# Recognition of an SseB Family Protein by a Helical Minibinder

A tryptophan, set on a strand among other nonpolar side chains, marked the binding site of the target, an SseB family protein from Streptomycetaceae. Its partner was a 71-residue minibinder. Every structure and binding effect described here was computed, not measured.

Target sequence: MSAEALRERRAAIGEFRRTEVLVPVVDGALLSAETGGIRWLFAFTERAALERFAEARGENVPDWVPVYGARLLDQVIPSVDGPVGIAVDAGSPTGLVLPPVTGIVPDAVALDSAGAGA

Starting binder: MSIEELKKLVKDLKNKKPTPEMLKKIDEAMKELSKELISIIKEGREGKDPEEVVQRILKIAYKMNGLMPYI

Folding the sequences together gives this model.
Amino acid sequence: MSAEALRERRAAIGEFRRTEVLVPVVDGALLSAETGGIRWLFAFTERAALERFAEARGENVPDWVPVYGARLLDQVIPSVDGPVGIAVDAGSPTGLVLPPVTGIVPDAVALDSAGAGA
Amino acid sequence: MSIEELKKLVKDLKNKKPTPEMLKKIDEAMKELSKELISIIKEGREGKDPEEVVQRILKIAYKMNGLMPYI
């Protein structure tokens, strides 16, 4: 990975943190899916991205709540048991996957932190 | 699942609704990618080259992105 690619990723994470994203709600809870030991939340930077997600699934557009990306990363993810990542704009070609690692989620809940194993 | 099978699955998903067989393949692929991701993260905890670890994580994340709507 070039230094340029790392800078671009850090910039994308920063931009996500400052963005108020749309987070789907199903049955009174944030939509999530667990696979292979990691739980994934879904976040959308605009309604069109959420619409593409719903279309890919063959479903109606779900209800959603606005949440700043920083709140998802710093407050929501630590409140959930087990490792949690975020899929941003799932279903769009420019989508971004944010795994639960240091530099993305708080160290206390990152898989690559010595404290994450608790 | 091979890299070639994964690329074909992602391409097919762009053109049609997933069949039950495709959904099963997606589930299997995501489980494998998640296990690989966890393994790479654990290697990073053991003091492996940090830049290489990030590169491997991003490569897996890119592969996961095409499957995310269907999990």
């Amino acid at each position: 990975m070039s230094a340029e690619a790392l800078r671009e990723r850090r910039a994308a994470i920063g931009e996500f943190r400052r963005t108020e994203v749309l987070v789907p709600v199903v049955d009174g809870a944030l939509l999530s899916a667990e696979t292979g030991g990691i739980r994934w939340l879904f976040a959308f930077t605009e309604r069109a991205a959420l619409e593409r997600f719903a279309e890919a699934r063959g479903e109606n557009v779900p209800d959603w709540v606005p949440v700043y990306g920083a709140r998802l990363l710093d407050q929501v993810i630590p409140s959930v048991d087990g490792p949690v990542g975020i899929a941003v704009d799932a279903g769009s070609p420019t989508g971004l996957v944010l795994p639960p690692v240091t530099g993305i989620v708080p160290d206390a809940v990152a898989l690559d932190s010595a404290g994450a194993g608790a | 699942m091979s890299i070639e099978e994964l690329k074909k699955l992602v391409k097919d998903l762009k053109n049609k609704k997933p069949t039950p067989e495709m959904l099963k393949k997606i589930d299997e692929a995501m489980k494998e990618l998640s296990k690989e991701l966890i393994s790479i993260i654990k290697e990073g905890r053991e003091g492996k080259d940090p830049e290489e670890v990030v590169q491997r994580i991003l490569k897996i994340a890119y592969k996961m992105n095409g499957l995310m709507p269907y999990i």

The tryptophan, Trp40, met binder residues Met64, Met68 and Ile71. The binder's third helix stretched there from target Leu6, while its second ran from target Thr35 to Asp112. Each mutant was made from, and compared with, the incumbent, the best design so far.

## Along the two contact helices

The first mutant combined Glu51Asp and Val54Leu early in the third helix, where both original residues rested against target Leu6. The modelled interaction got stronger, and this mutant became the incumbent. Both new residues still touched Leu6, and Asp51 formed a salt bridge with target Arg10. Charge pairing or the larger nonpolar side chain may have helped.

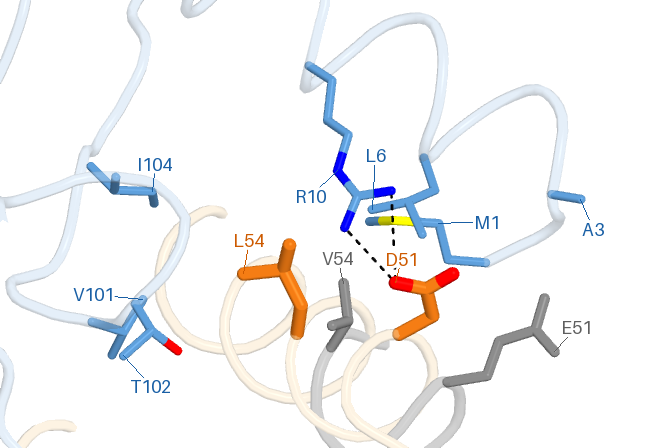
Glu51Asp and Val54Leu near target Leu6 and Arg10, with old side chains gray, new ones orange and target residues blue. Each close-up shows one of several predicted models, with close polar atoms joined by dashes; only those that persist from model to model count as bonds in the text.

Ile41Phe altered a second-helix contact with target Val101, Leu111 and Asp112, while Tyr70Glu altered a third-helix contact with target Ala56. The pair was predicted to weaken binding greatly and was dropped. No reliable binding geometry emerged, so crowding by phenylalanine and loss of the tyrosine ring remained conjectures.

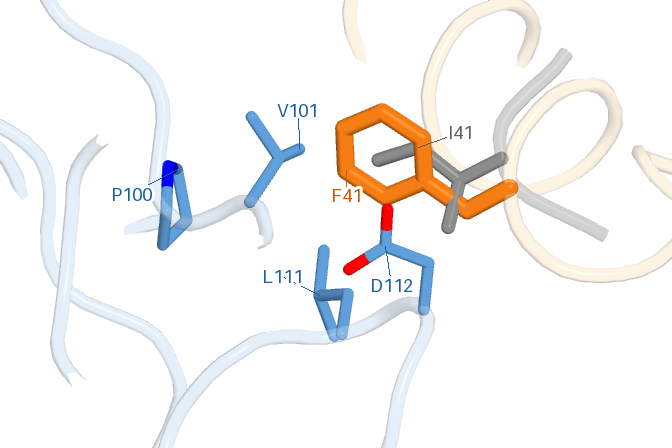
Ile41Phe, overlaid on the earlier design's pose, near target Val101, Leu111 and Asp112.

Asp27Met replaced a second-helix residue that only grazed target Thr35. It was computed to be highly unfavorable, and the binder could not be placed with confidence. So slight an original contact did not explain the effect.

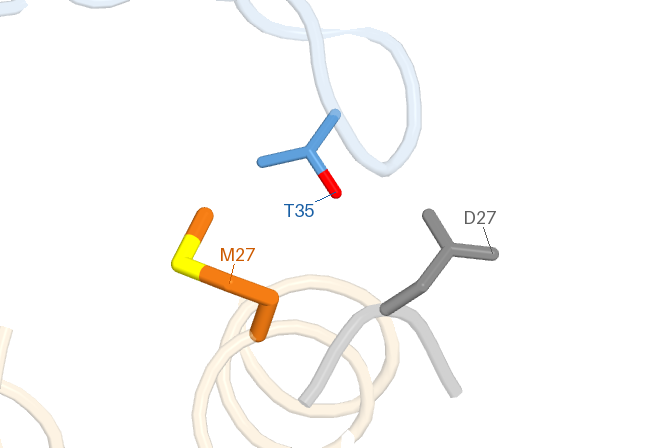
Asp27Met beside target Thr35.

Lys31Trp came with Tyr70Gly. The lysine, in the second helix, had brushed target Thr35 and Gly36, and the tyrosine had leaned on target Ala56. The modelled interaction became much weaker. Trp31 lay against Thr35 and Gly36, its backbone hydrogen-bonded to the former, but Gly70 made no lasting contact. Glycine may have sacrificed packing and helix stability, although the tryptophan could also have been responsible.

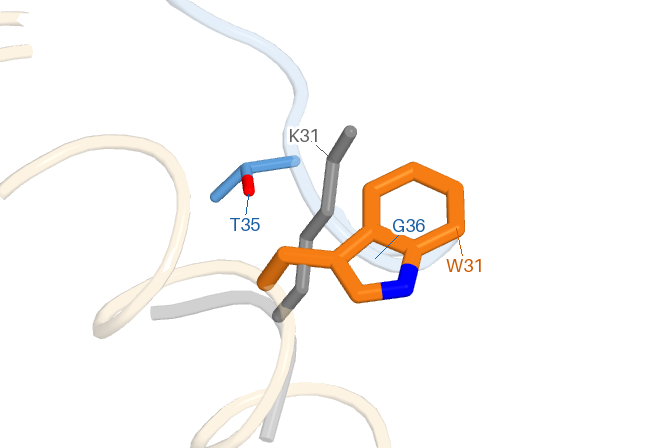
Lys31Trp beside target Thr35 and Gly36.

## The middle of the third helix

Ala61Phe enlarged a small side chain that sat against target Val97 and Pro99. A large loss of binding was predicted. The ring kept both neighbors and reached target Arg9, but binder Asp51 lost its salt bridge and binder Gln55 its hydrogen bond to target Met1. The added bulk probably shifted a closely seated helix.

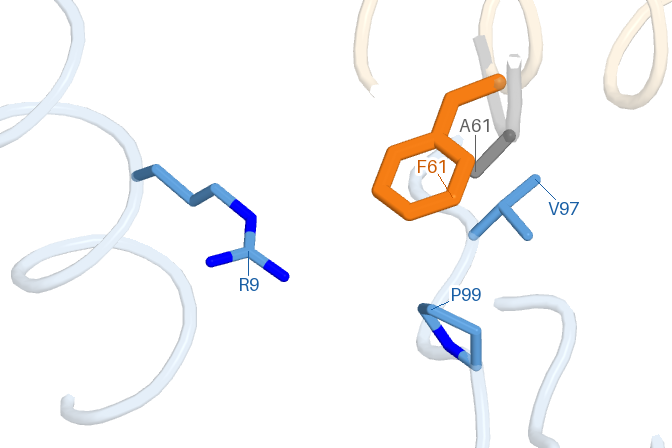
Ala61Phe among target Arg9, Val97 and Pro99.

Next door, Tyr62Asp replaced a ring that scarcely reached target Arg9. The modelled interaction got much stronger, and the replacement was carried forward. Asp62 formed a salt bridge with Arg9, and binder Met64 regained contact with target Val97. A carboxylate evidently suited the positively charged guanidinium group better than a glancing aromatic ring did.

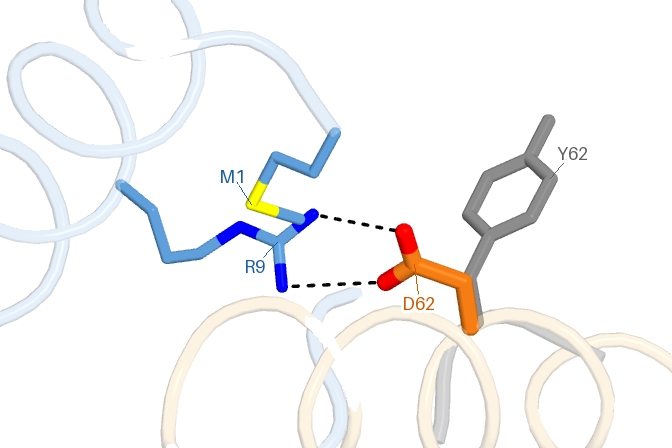
Tyr62Asp near target Met1 and Arg9.

## The aromatic patch and its flanks

Ile57Lys and Met68Ser changed two third-helix residues, the first touching target Pro99 and Val101, the second target Trp40, Ala87 and Val97. Together they were computed to be very unfavorable, and no dependable model of the complex resulted. Polar groups facing two nonpolar patches were a plausible cause.

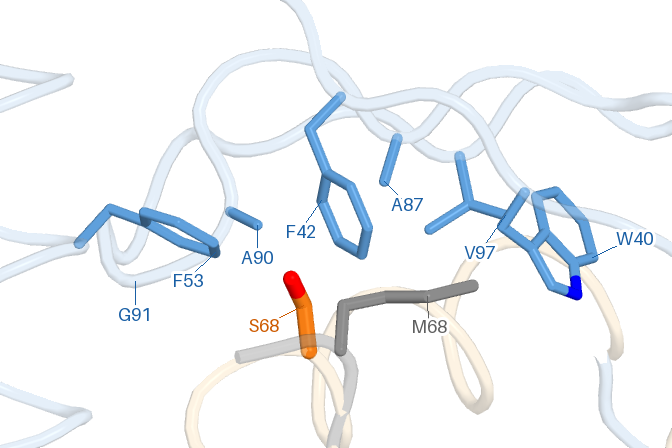
Met68Ser, overlaid on the earlier design's pose, near target Trp40, Ala87 and Val97.

Leu54Phe was paired with Pro69Thr. The leucine had touched target Leu6, while the proline had met target Phe53 and Ala90 and made a backbone hydrogen bond to target Arg57. Predicted binding was essentially unchanged, and the incumbent stayed. Phe54 additionally reached target Arg10 and Ile104, and Thr69 hydrogen-bonded to the backbone of target Gly91. Lost packing around target Pro99 may have offset these gains.

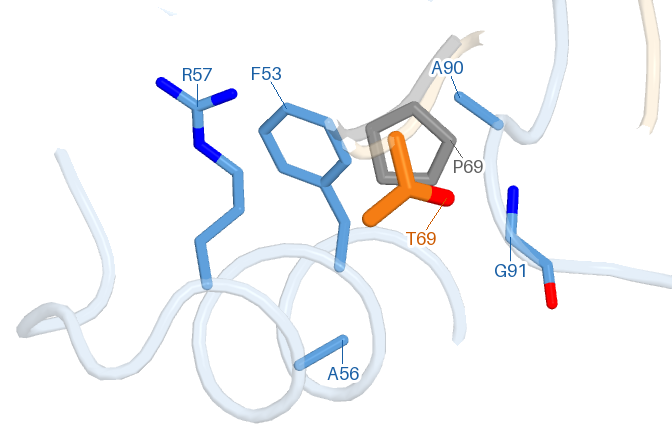
Pro69Thr near target Phe53, Arg57 and Gly91.

In the binder's second helix, Ile38Leu reshaped a side chain that just skimmed target Gly36. The replacement was computed to be neutral and was not kept. Leucine made only faint contact with target Gly36 and Leu111, apparently too little to matter.

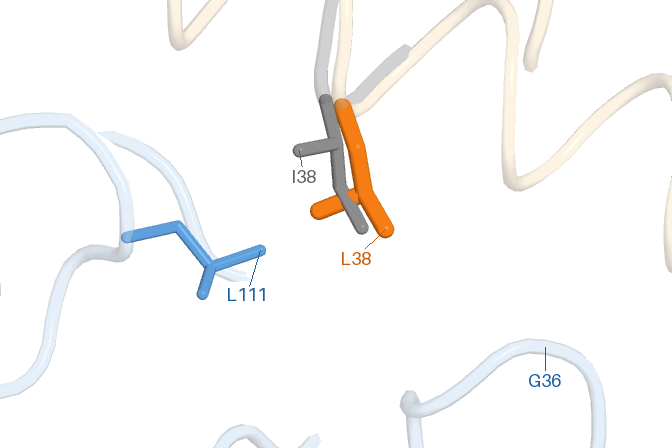
Binder Ile38Leu near target Gly36 and Leu111.

## Around target Leu6 and Arg10

Leu54Glu put a charge where the binder's leucine had lain against target Leu6. This was predicted to weaken binding. Glu54 kept that contact and formed a salt bridge with target Arg10, yet binder Leu37, Ile57 and Leu58 all left target Pro99. The neutral mutant containing Phe54 had lost the same contacts, so reduced hydrophobicity at position 54 seemed the likelier cause.

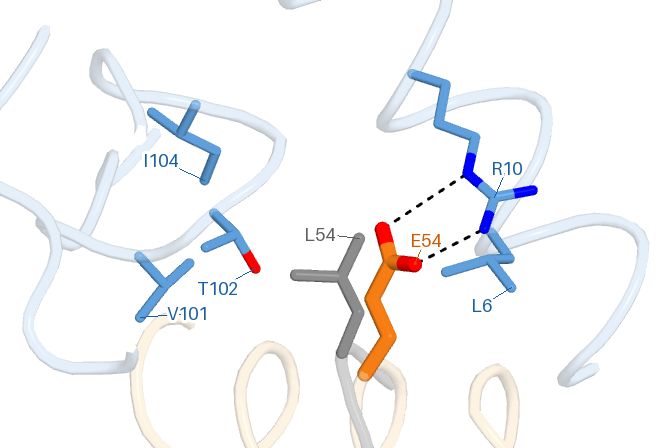
Leu54Glu near target Leu6, Arg10 and Ile104.

Asp51Ile made the opposite kind of exchange, at a residue that touched target Leu6 and paired with target Arg10. The modelled interaction got weaker. Isoleucine hardly reached either residue, suggesting that it gave up a charge attraction without supplying useful packing.

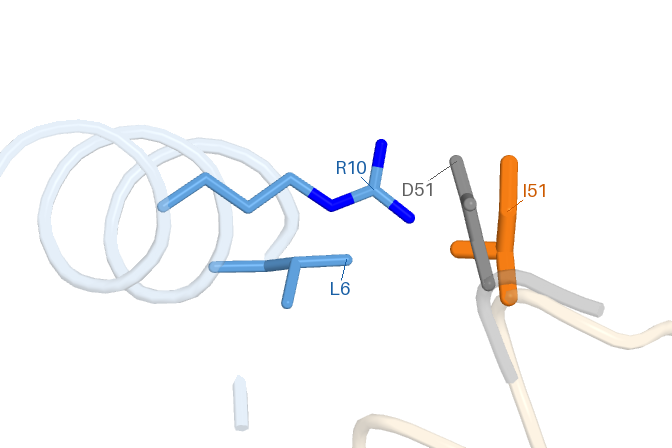
Asp51Ile beside target Leu6 and Arg10.

Leu54Val restored the starting residue opposite target Leu6, while Met68Leu changed the contact with target Trp40, Ala87 and Val97. The combination was computed to be strongly unfavorable. Leu68 kept the methionine's neighbors, but Val54 only grazed Leu6, and binder Asp51 lost its salt bridge. Valine's shorter reach, or a poorer fit of branched leucine beside Trp40, could have accounted for the result.

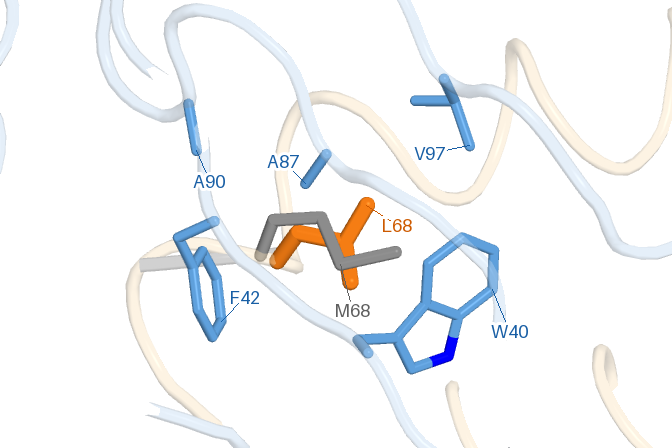
Met68Leu among target Trp40, Ala87 and Val97.

## The target's loops and the rim of the site

Binder Ile38Leu returned together with Ile41Ala. The first isoleucine had skimmed target Gly36, and the second had rested on target Leu111 and Asp112. The pair was predicted to strengthen binding, and this mutant became the incumbent. Ala41 kept both contacts, Leu38 settled against target Ile38 and Leu111, and binder Ser34 and Arg45 gained hydrogen bonds to the target backbone. Since Ile38Leu alone had been neutral, the alanine appeared necessary, perhaps because it let the helix sit closer. Whether it needed the leucine was untested.

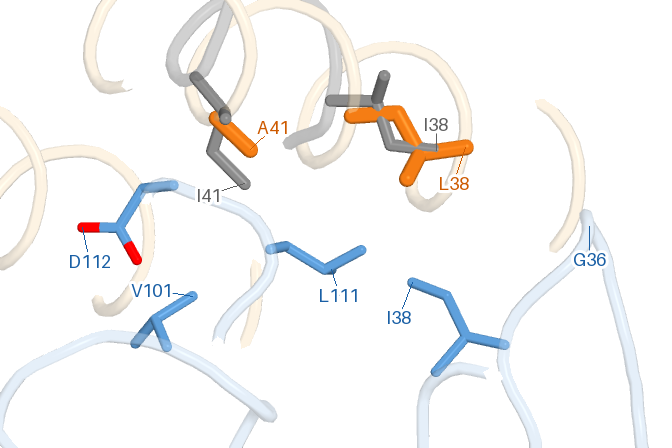
Binder Ile41Ala and Ile38Leu near target Ile38, Leu111 and Asp112.

Met30Arg changed a second-helix contact with target Thr35, and Asn65Met a third-helix contact with target Gly95 and Val97. With both, the modelled interaction grew weaker. Those contacts survived and Met65 added target Leu96, but binder Ser34 lost its hydrogen bond, and binder Leu58 and Met64 lost some packing. These losses may have outweighed the gain, though neither replacement could be singled out.

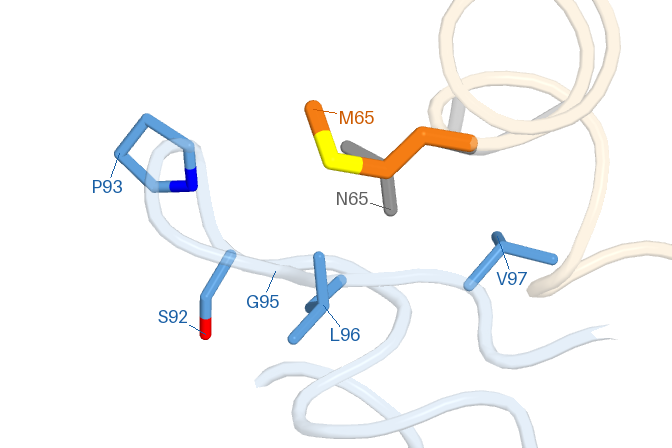
Asn65Met near target Gly95, Leu96 and Val97.

Leu38Phe enlarged the binder residue lying on target Ile38 and Leu111, while Lys59Arg altered a faint third-helix contact with target Met1. Computed binding stayed about level, and neither was adopted. Phe38 added target Gly37 and Arg59 remained peripheral. Losses elsewhere, including the hydrogen bond from binder Ser34, possibly cancelled any benefit.

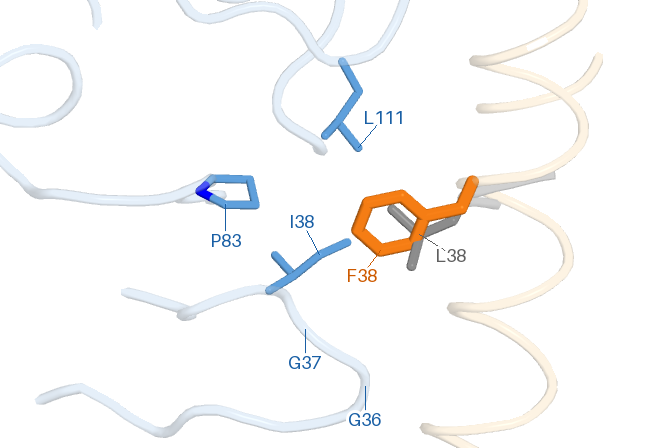
Binder Leu38Phe near target Gly37, Ile38 and Leu111.

Ile57Lys, this time alone, replaced the binder's contact with target Pro99 and Val101. It was computed to be unfavorable. Lysine kept Val101 and formed a salt bridge with target Asp112 but left Pro99, while binder Leu37 and Leu38 parted from target Ile38. The new ion pair apparently did not repay the lost nonpolar packing.

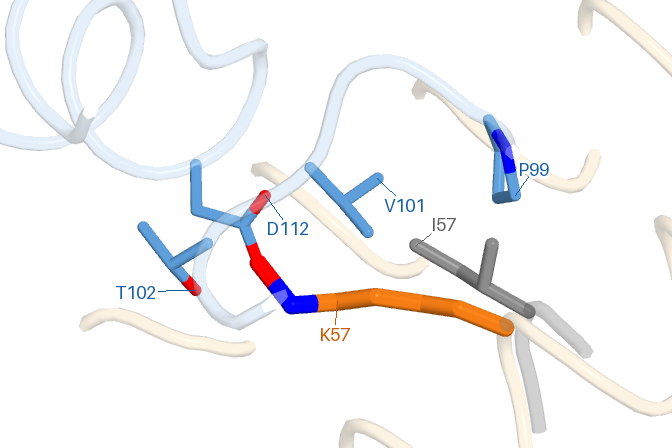
Ile57Lys near target Pro99, Val101 and Asp112.

Asp51Glu lengthened the binder's acidic partner for target Arg10. The modelled interaction hardly changed, so aspartate stayed. Glu51 touched target Leu6 without forming the salt bridge. Taken with the isoleucine result, this suggested that an acidic residue here mattered more than one particular bridge.

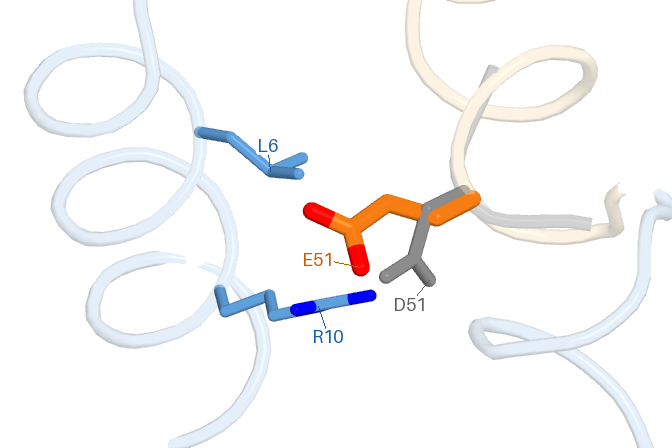
Asp51Glu beside target Leu6 and Arg10.

## The interface as a whole

The best design overall carried Ile38Leu, Ile41Ala, Glu51Asp, Val54Leu and Tyr62Asp. Its interface was modelled with confidence, and it was predicted to bind far more strongly than the starting binder.

Its sequence: MSIEELKKLVKDLKNKKPTPEMLKKIDEAMKELSKELLSIAKEGREGKDPDEVLQRILKIADKMNGLMPYI

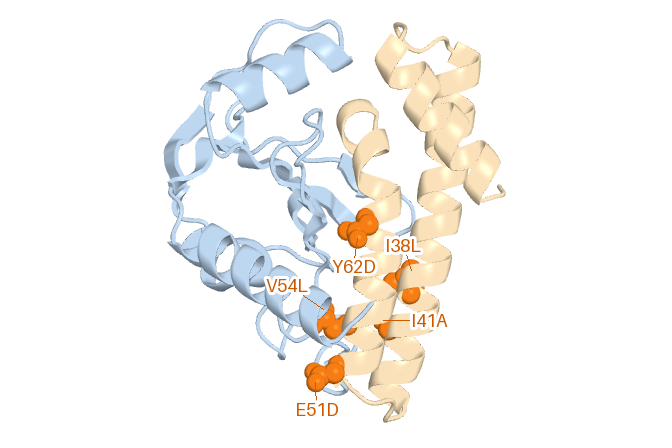
The whole final complex, with the target pale blue, the binder pale orange and side chains that differ from the start as orange spheres.

The predictions favored a nonpolar binder face edged with acidic residues. The clearest single gain came from Asp62 opposite target Arg9, while either acid served at position 51 near target Arg10. Along the third helix, they favored a sizeable hydrophobic residue at 54, isoleucine at 57 and a small residue at 61. Met68 against target Trp40, and Tyr70, seemed worth keeping, although both were changed only in pairs. On the second helix, they favored Ala41 together with Leu38, and the retention of Asp27.

The changes to avoid were bulk at the close contact at 61, loss of the acid at 51, and charge at 54 or 57, where predicted binding weakened despite a new salt bridge.